The starting design is a 63-residue minibinder that lays its four-stranded sheet against strands and loops of its target, a DUF3168 domain-containing protein from Brucellaceae. All structures and binding outcomes described here are computed predictions rather than measurements.

Target sequence: MNGAALVLQKAILAWLQAAPLLMEKLHGQGIYDNVPPHAAFPYISFGQSQIYAWDTDSGTGEEHNLVLHIWARSNGRRQVLELMMLVEGLMEALASSQQKPDIGGYHLVNLTLQSSQTRNDDLRDGYNGQLRYRAVTEKIEGA

Starting design: DDDAGMVLLSWRKAKKVLKGKRYTLIIFYYQKGKNIIKFTDYYDAKTGEFVERVRRTFRPKKR

Predicted starting complex, target first:
């Protein structure tokens, strides 16, 4: 994971954790990059991301494809859909802010929902929601 | 109009010193096709006067 990907993930984590309604429905925690064994449902985790360089004047632009997973068991599909709606709304608020401040030395140029879907997961005896995003970042010179 | 077919994605403010002169910058990022167009507007930090606009293009790299 390069530096832009790390700071973007941290910024998204901080953004989601600052939302009281979401954190209430996650019981005050439950957004992970490393999911602990037997994590309590429901929870959110980051999936794998893919990073592609863009040609810029300074060679400092990257495109990110990143995934958020939402996991639930009791009230499974309904709970996953409700959490997905909350997360989507929070991510849209982040994406639609026209004045985006620095995120650890990078500017978030764009953030766009690419797809959303749900599935049963017999292995975890639960339901999974998947939200896939595309983002573009530019490193800030001389920050 | 040079802005035809562009959609504003985001903007930010910055400060820069060039050759001892201080500038306030307003930077805009637009989507145009597959590319992102970056406009940097320079303002004299002391007087607030507009100085110039610089245009740059972000392109996806070939794999």
């Amino acid at each position: 994971m390069n530096g832009a990907a790390l700071v973007l993930q941290k910024a998204i984590l901080a953004w989601l954790q600052a939302a009281p309604l979401l954190m209430e429905k996650l019981h005050g925690q439950g957004i992970y990059d490393n999911v602990p064994p037997h994590a309590a449902f429901p929870y959110i985790s980051f999936g794998q991301s893919q990073i592609y360089a863009w040609d810029t004047d300074s060679g400092t632009g990257e495109e990110h494809n990143l995934v958020l997973h939402i996991w639930a068991r009791s009230n499974g599909r309904r709970q996953v859909l409700e959490l997905m709606m909350l997360v989507e709304g929070l991510m849209e608020a982040l994406a639609s802010s026209q004045q985006k401040p620095d995120i650890g030395g990078y500017h978030l140029v764009n953030l766009t929902l690419q797809s959303s879907q749900t599935r049963n997961d017999d292995l975890r005896d639960g339901y999974n929601g998947q939200l896939r995003y595309r983002a573009v970042t530019e490193k800030i010179e001389g920050a | 109009d040079d802005d035809a077919g562009m959609v504003l994605l985001s903007w930010r403010k910055a400060k820069k010193v060039l050759k001892g002169k201080r500038y306030t910058l307003i930077i805009f990022y637009y989507q145009k096709g597959k590319n992102i167009i970056k406009f940097t507007d320079y303002y004299d930090a002391k007087t607030g006067e507009f100085v110039e606009r610089v245009r740059r293009t972000f392109r996806p790299k070939k794999r």

At one end of the interface, binder residues L8 to R12 meet target Q98, Q99, H107, V109 and N110. In the middle, binder Y29 and K38 contact target E138, while binder I36 rests on target W54, V109 and V136. At the other end, the binder's fourth strand and tail follow target Y52 to D57. Each variant is made from the best design so far, called the template.

## Variant 1

R12Y replaces a first-strand arginine that lies against target H107 and forms a salt bridge with target E138. With R12Y in place, predicted binding rises, and this becomes the template.

The tyrosine keeps target H107, adds I140 and hydrogen-bonds to the E141 backbone. Binder L25, I27 and K38 also gain contact with target E141. A ring that both packs and offers a hydroxyl seems worth more here than the salt bridge.

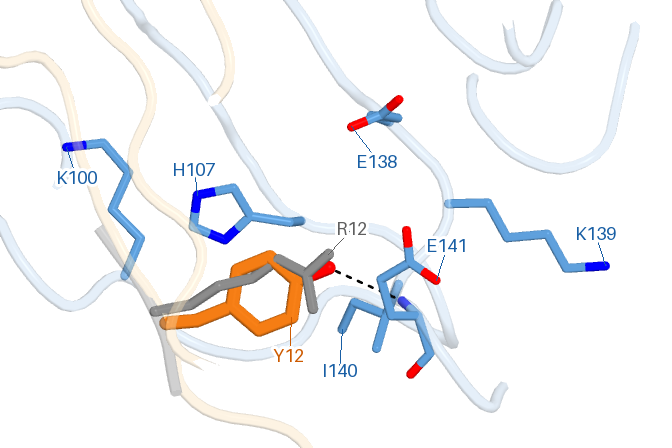
R12Y near target H107, I140 and E141, with the old side chain gray, the new one orange and target residues blue. In every panel, a dashed line is a polar contact in that particular model; only those that persist from model to model count as bonds in the text.

## Variant 2

In L25R+I27Y+Y29F+K34D, second-strand L25 and I27 start against target E141, Y29 contacts target H107, V109 and E138, and loop residue K34 grazes target W54. Together, these mutations strongly disfavor modelled binding.

Binder F29 keeps the packing but cannot hydrogen-bond to target E138, and contacts around target E141 largely fade. Either loss could contribute.

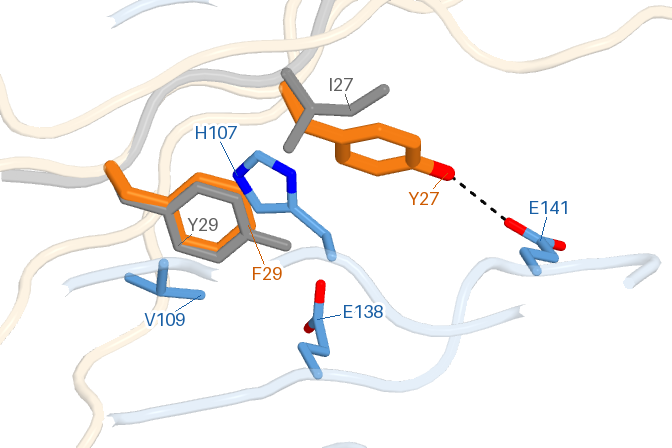
Y29F and I27Y with target H107, V109, E138 and E141.

## Variant 3

S10I+Y29L+K34F+K61R again changes binder Y29 and K34. It also replaces S10, hydrogen-bonded to target H107 and the V109 backbone, and K61, which lies along target A53 to D55. Given these mutations, the variant is expected to fall far short of the template.

No reliable pose emerges, so contacts cannot explain the drop.

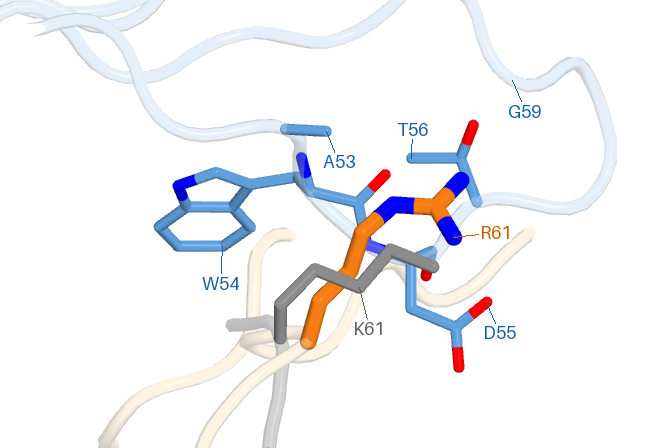
K61R near target A53, W54 and D55, with the variant laid onto the template's pose.

## Variant 4

S10Y+W11L+Y12N+N35Y rewrites a first-strand stretch that touches target Q98, Q99, H107, V109, I140 and E141, along with binder N35, which has no steady partner. Carrying these mutations, the design is predicted to be a much weaker binder than the template.

Its placement is uncertain, though replacing neighboring contact residues together plausibly unseats the strand.

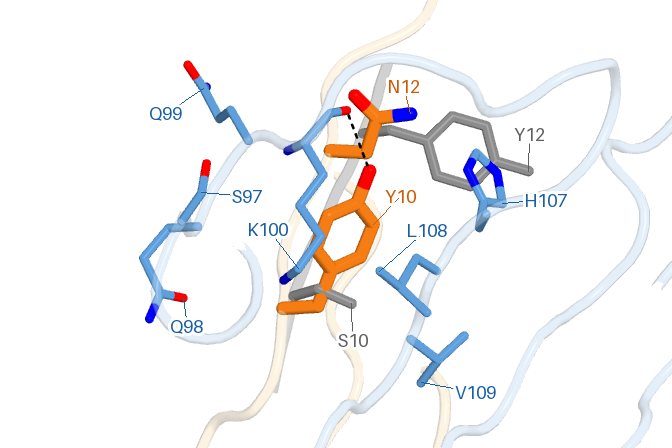
S10Y and Y12N with target Q98, Q99, H107 and V109.

## Variant 5

L9P+S10P+Y29S+R56V replaces binder L9, resting on target N110, S10 and Y29, both on target H107 and V109, and R56, now only brushing target D57. With these in place, computed binding falls sharply.

There is no dependable pose to inspect. Proline lacks a backbone NH and fits strands poorly, so the first strand may be distorted.

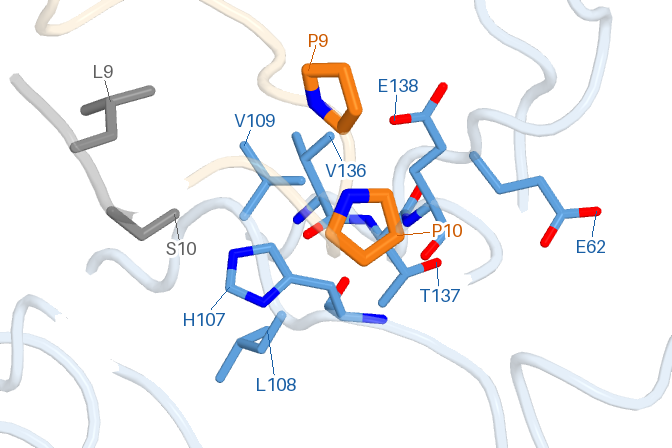
S10P and L9P near target H107, L108 and V109, with the variant laid onto the template's pose.

## Variant 6

L9Y+R56A+F58I revisits binder L9 and R56 and changes fourth-strand F58, which sits against target W54, T56 and E138. This combination is predicted to disfavor binding heavily.

Binder Y9 adds a backbone hydrogen bond to target K100 and packing against V109, while binder A56 only skims target D57. Binder I58 loses target E138, perhaps because a short, branched side chain cannot span the patch.

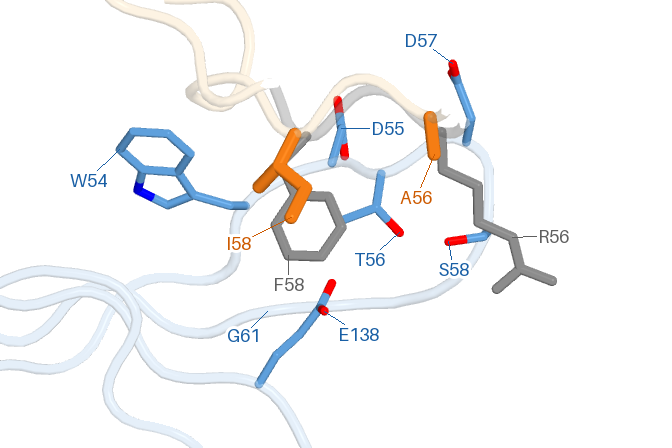
F58I and R56A with target W54, T56, D57 and E138.

## Variant 7

K16R swaps a first-strand lysine that forms a salt bridge with target E141. Given K16R, the variant is expected to roughly equal the template, which is retained.

The arginine makes only glancing contact with target E141, suggesting that this bridge contributes little.

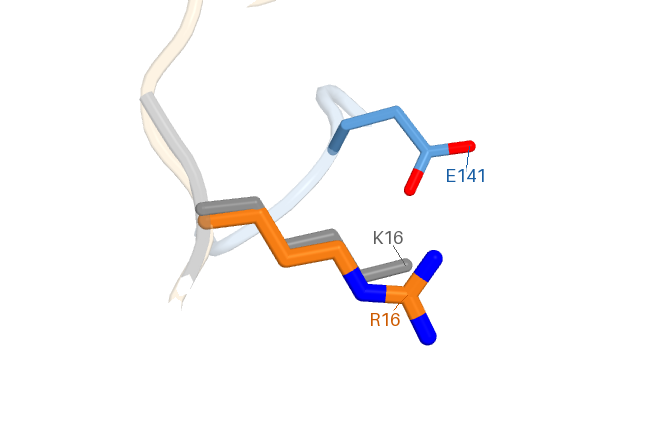
K16R beside target E141.

## Variant 8

Y29M+Q31F+R56T+R59W changes binder Y29, on target H107, V109 and E138, and R59, paired backbone to backbone with target D55. Binder Q31 and R56 only graze target N110 and D57, respectively. Carrying this set, the design is modelled as a far weaker binder.

Binder W59 keeps the pairing and adds packing, while positions 31 and 56 remain marginal. Binder M29 loses target H107 and the hydrogen bond to E138, a plausible cost that is not isolated here.

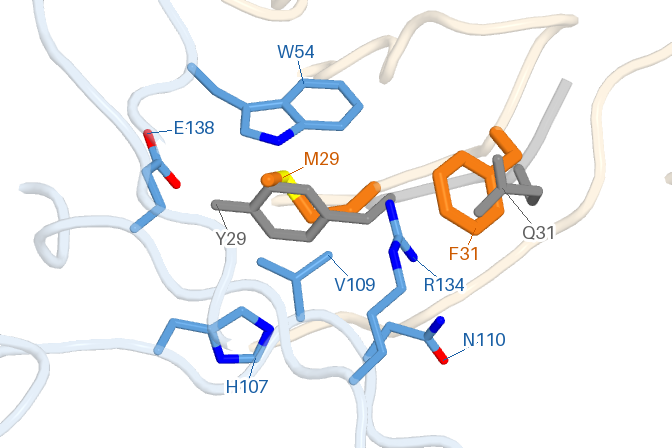
Y29M and Q31F with target W54, H107, V109 and E138.

## Variant 9

S10N alone replaces the serine that hydrogen-bonds to target H107 and the V109 backbone. With S10N in place, predicted binding falls.

The asparagine bonds to the target L108 backbone instead. So does binder Y12, which leaves target I140 and E141. The larger side chain appears to shift the strand's contacts, implying that serine's small size matters alongside its polarity.

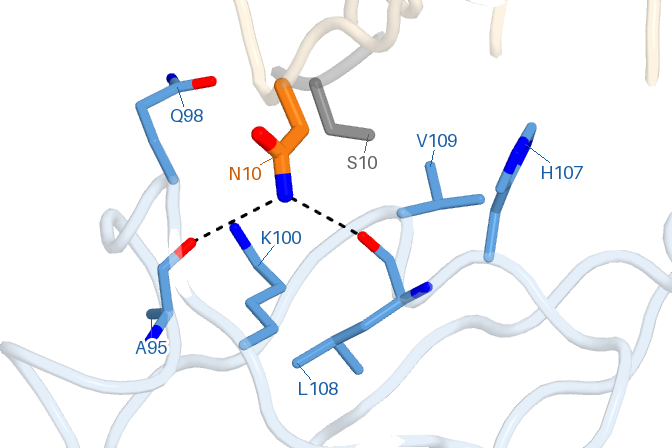
S10N with target H107, L108 and V109.

## Variant 10

In W11Y+K15P+R56S+F58M, binder W11 starts on target Q98 and Q99, and F58 on target W54, T56 and E138. Binder K15 and R56 merely brush target G142 and D57, respectively. Together these mutations favor modelled binding, and all enter the template.

Binder Y11 keeps its backbone pairing with target Q98 and adds a hydrogen bond to Q99. Flexible M58 covers the same target residues as phenylalanine, while P15 and S56 hardly engage. The new bond may help, but no single mutation can be credited.

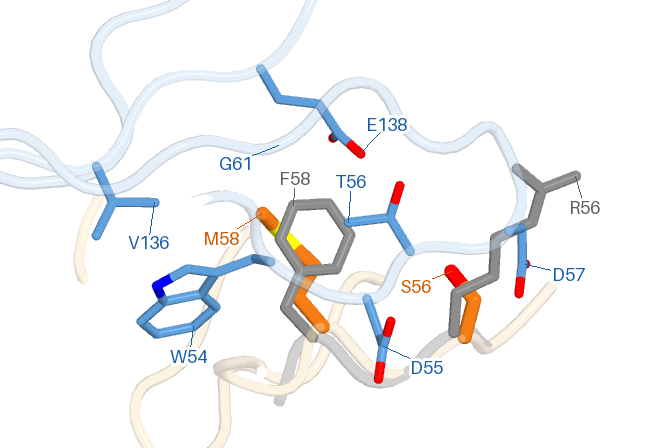
F58M and R56S with target W54, T56, D57 and E138.

## Variant 11

Y11W+Y12R+M58F restores starting residues where the binder's tyrosines hydrogen-bond to target Q99 and E141 and its methionine lies on target W54, T56 and E138. Given these reversions, the variant is expected to fall short of the template.

Both hydrogen bonds disappear, although binder R12 regains its bridge to target E138 and binder F58 keeps the packing. Variant 1 suggests that position 12 explains at least part of the decline.

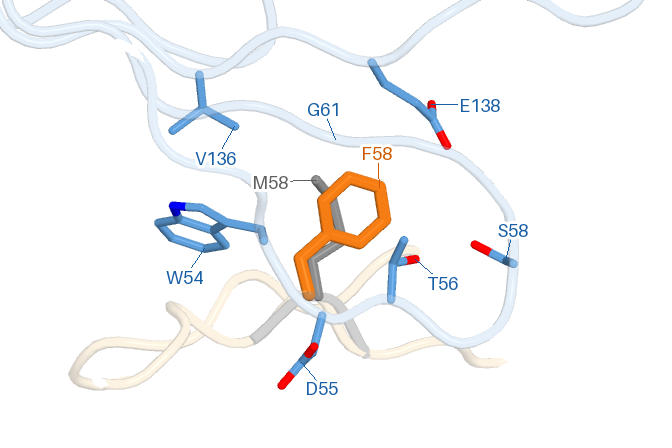
M58F with target W54, T56 and E138.

## Variant 12

M6L+E49K+R59T changes two loop residues with no lasting target contact, plus R59, whose backbone pairs with target D55. With these in place, computed binding rises, and all three carry forward.

Binder T59 preserves the pairing, the loop positions stay out of contact, and binder K38 trades its bridge with target E141 for one with D57. Threonine's preference for strands may help, but the contacts do not clearly explain the gain.

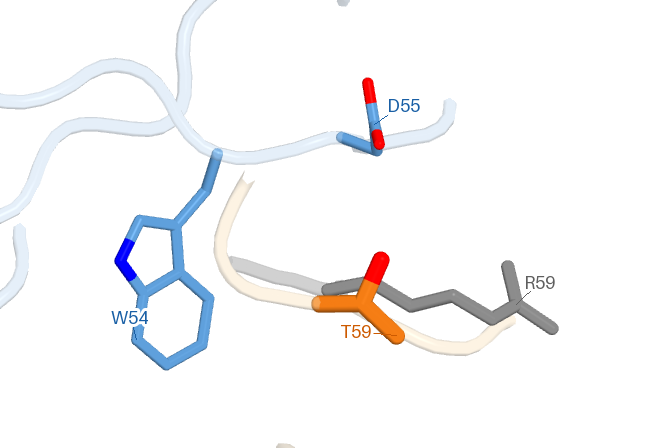
R59T with target W54 and D55.

## Variant 13

R63P replaces the binder's last residue, which leans on target Y52 and now forms a salt bridge with target E63. This mutation at the edge of the binding region disfavors predicted binding.

The proline finds no steady partner, and binder K61 loses target W54. The long, positive arginine probably tethers the tail.

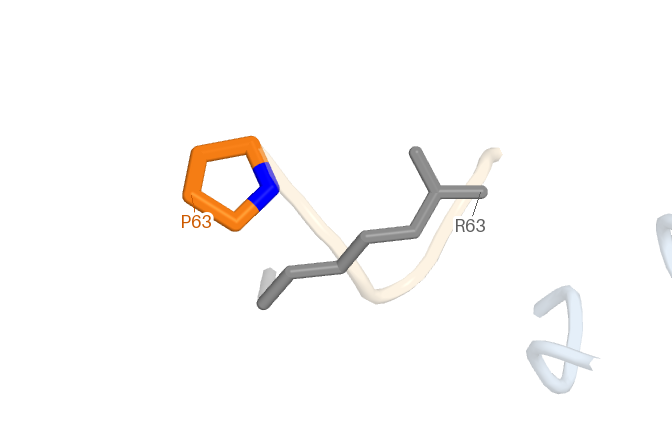
R63P, with the template laid onto the variant's pose.

## Variant 14

L8E+L9Q+A14I+R63I replaces that same arginine, the leucines resting on target Q98 and N110, and binder A14, which skims target E141. Given this set, the variant is expected to bind far less well than the template.

Binder Q9 gains hydrogen bonds to target K100 and N110, but binder E8 and I63 disengage. Binder S10 also loses its bond to target H107, and Y12 leaves target I140 and E141. Loosening both ends likely outweighs the new bonds.

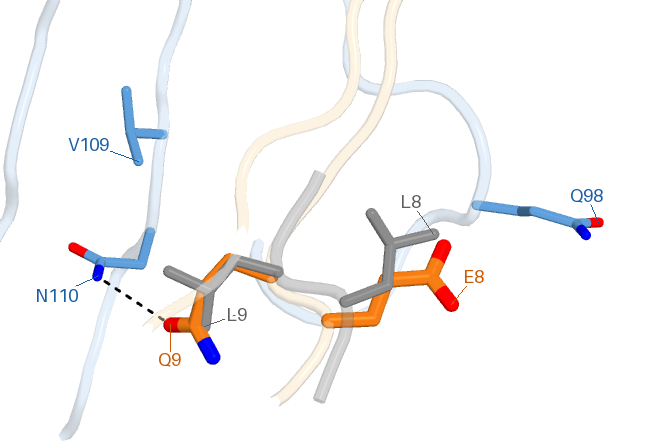
L9Q and L8E with target Q98, V109 and N110.

## Variant 15

L9F+L25R+M58R alters nonpolar binder residues lying against target N110, E141 and the W54 patch, respectively. Carrying these mutations, the design is predicted to be a much weaker binder.

Binder F9 keeps target N110, and R25 bridges to target E141. Binder R58 retains target W54 and bonds to the D55 backbone but loses T56 and E138. A charge may suit this packing site poorly, despite the acidic neighbors.

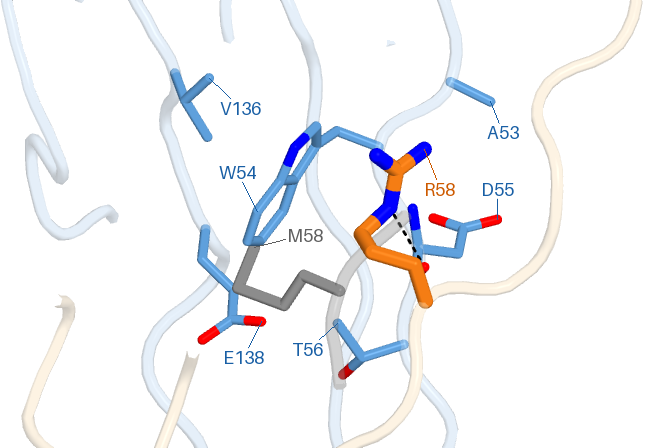
M58R with target W54, D55, T56 and E138.

## Variant 16

In L8F+Y12R+S56R, binder L8 starts on target Q98, Y12 on target H107, I140 and E141, and S56 is now hydrogen-bonded to target D57. With these in place, modelled binding falls.

All three positions keep their packing, but the hydrogen bonds to target E141 and D57 vanish. As in variant 11, losing binder Y12 is a likely contributor.

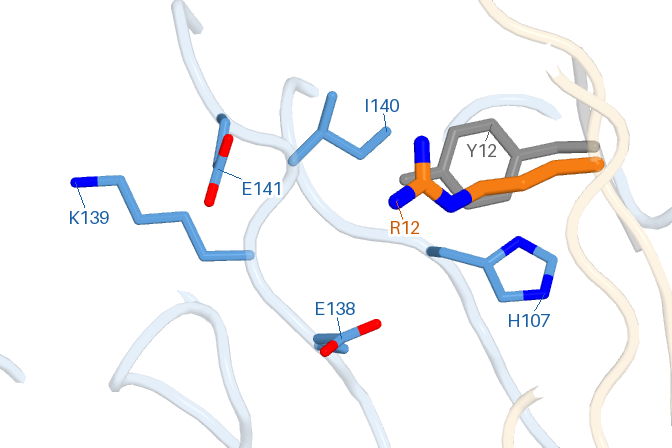
Y12R with target H107, I140 and E141.

## Variant 17

L8A+L25F+K61R replaces the leucines touching target Q98 and E141 and the tail lysine lying along target A53 to D55. These interface mutations are predicted to disfavor binding.

Binder R61 gains a salt bridge with target D55 but loses W54. Binder A8 scarcely reaches target Q98, F25 disengages, and S10 and Y12 lose their bonds to target H107 and E141. The new bridge apparently cannot offset these losses.

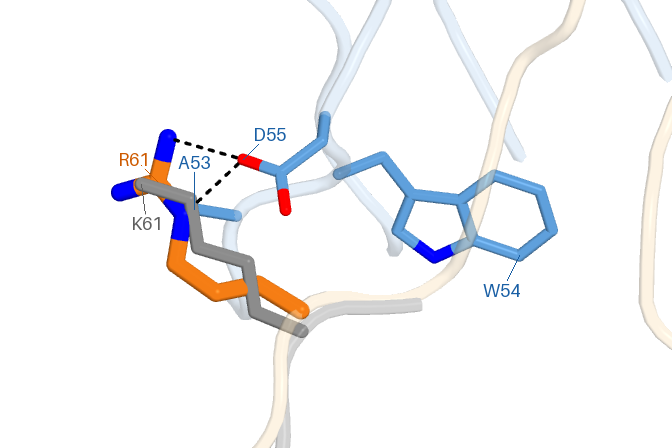
K61R with target A53, W54 and D55.

## The resulting design

The best design is variant 12, which is predicted to bind far better than the start and carries M6L+W11Y+R12Y+K15P+E49K+R56S+F58M+R59T.

Final sequence: DDDAGLVLLSYYKAPKVLKGKRYTLIIFYYQKGKNIIKFTDYYDAKTGKFVERVRSTMTPKKR

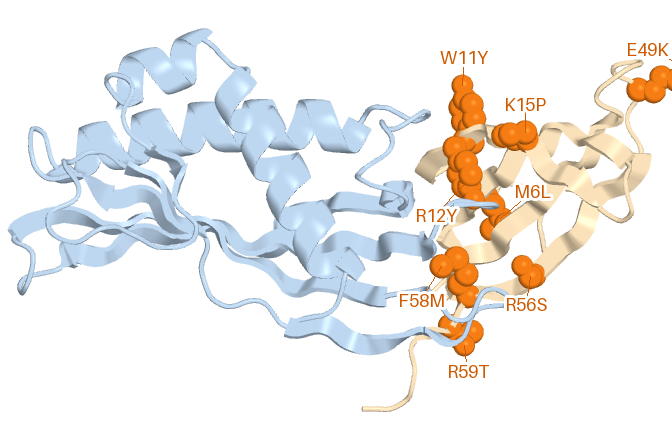
The final complex, with the target pale blue, the binder pale orange and side chains that differ from the start as orange spheres.

The predictions favor a binder held at both ends, with its backbone paired to target Q98 on one side and A53 and D55 on the other. Single mutations give the clearest preferences: a small, polar serine at binder position 10 for target H107 and V109, tyrosine at 12 for target H107, I140 and E141, and arginine at 63 for target Y52 and E63.

Combined mutations suggest, less firmly, tyrosines at binder positions 11 and 29 to hydrogen-bond with target Q99 and E138, leucines at 8, 9 and 25 for packing, and methionine or phenylalanine at 58 against target W54. Binder I36, K38 and P60 also sit in the interface but are untested.

The predictions argue against enlarging position 10 or removing the terminal arginine and, more tentatively, against prolines at 9 and 10 or a branched or charged residue at 58. Although the site is acidic, they favor packing and well-placed hydroxyls over salt bridges gained at their expense.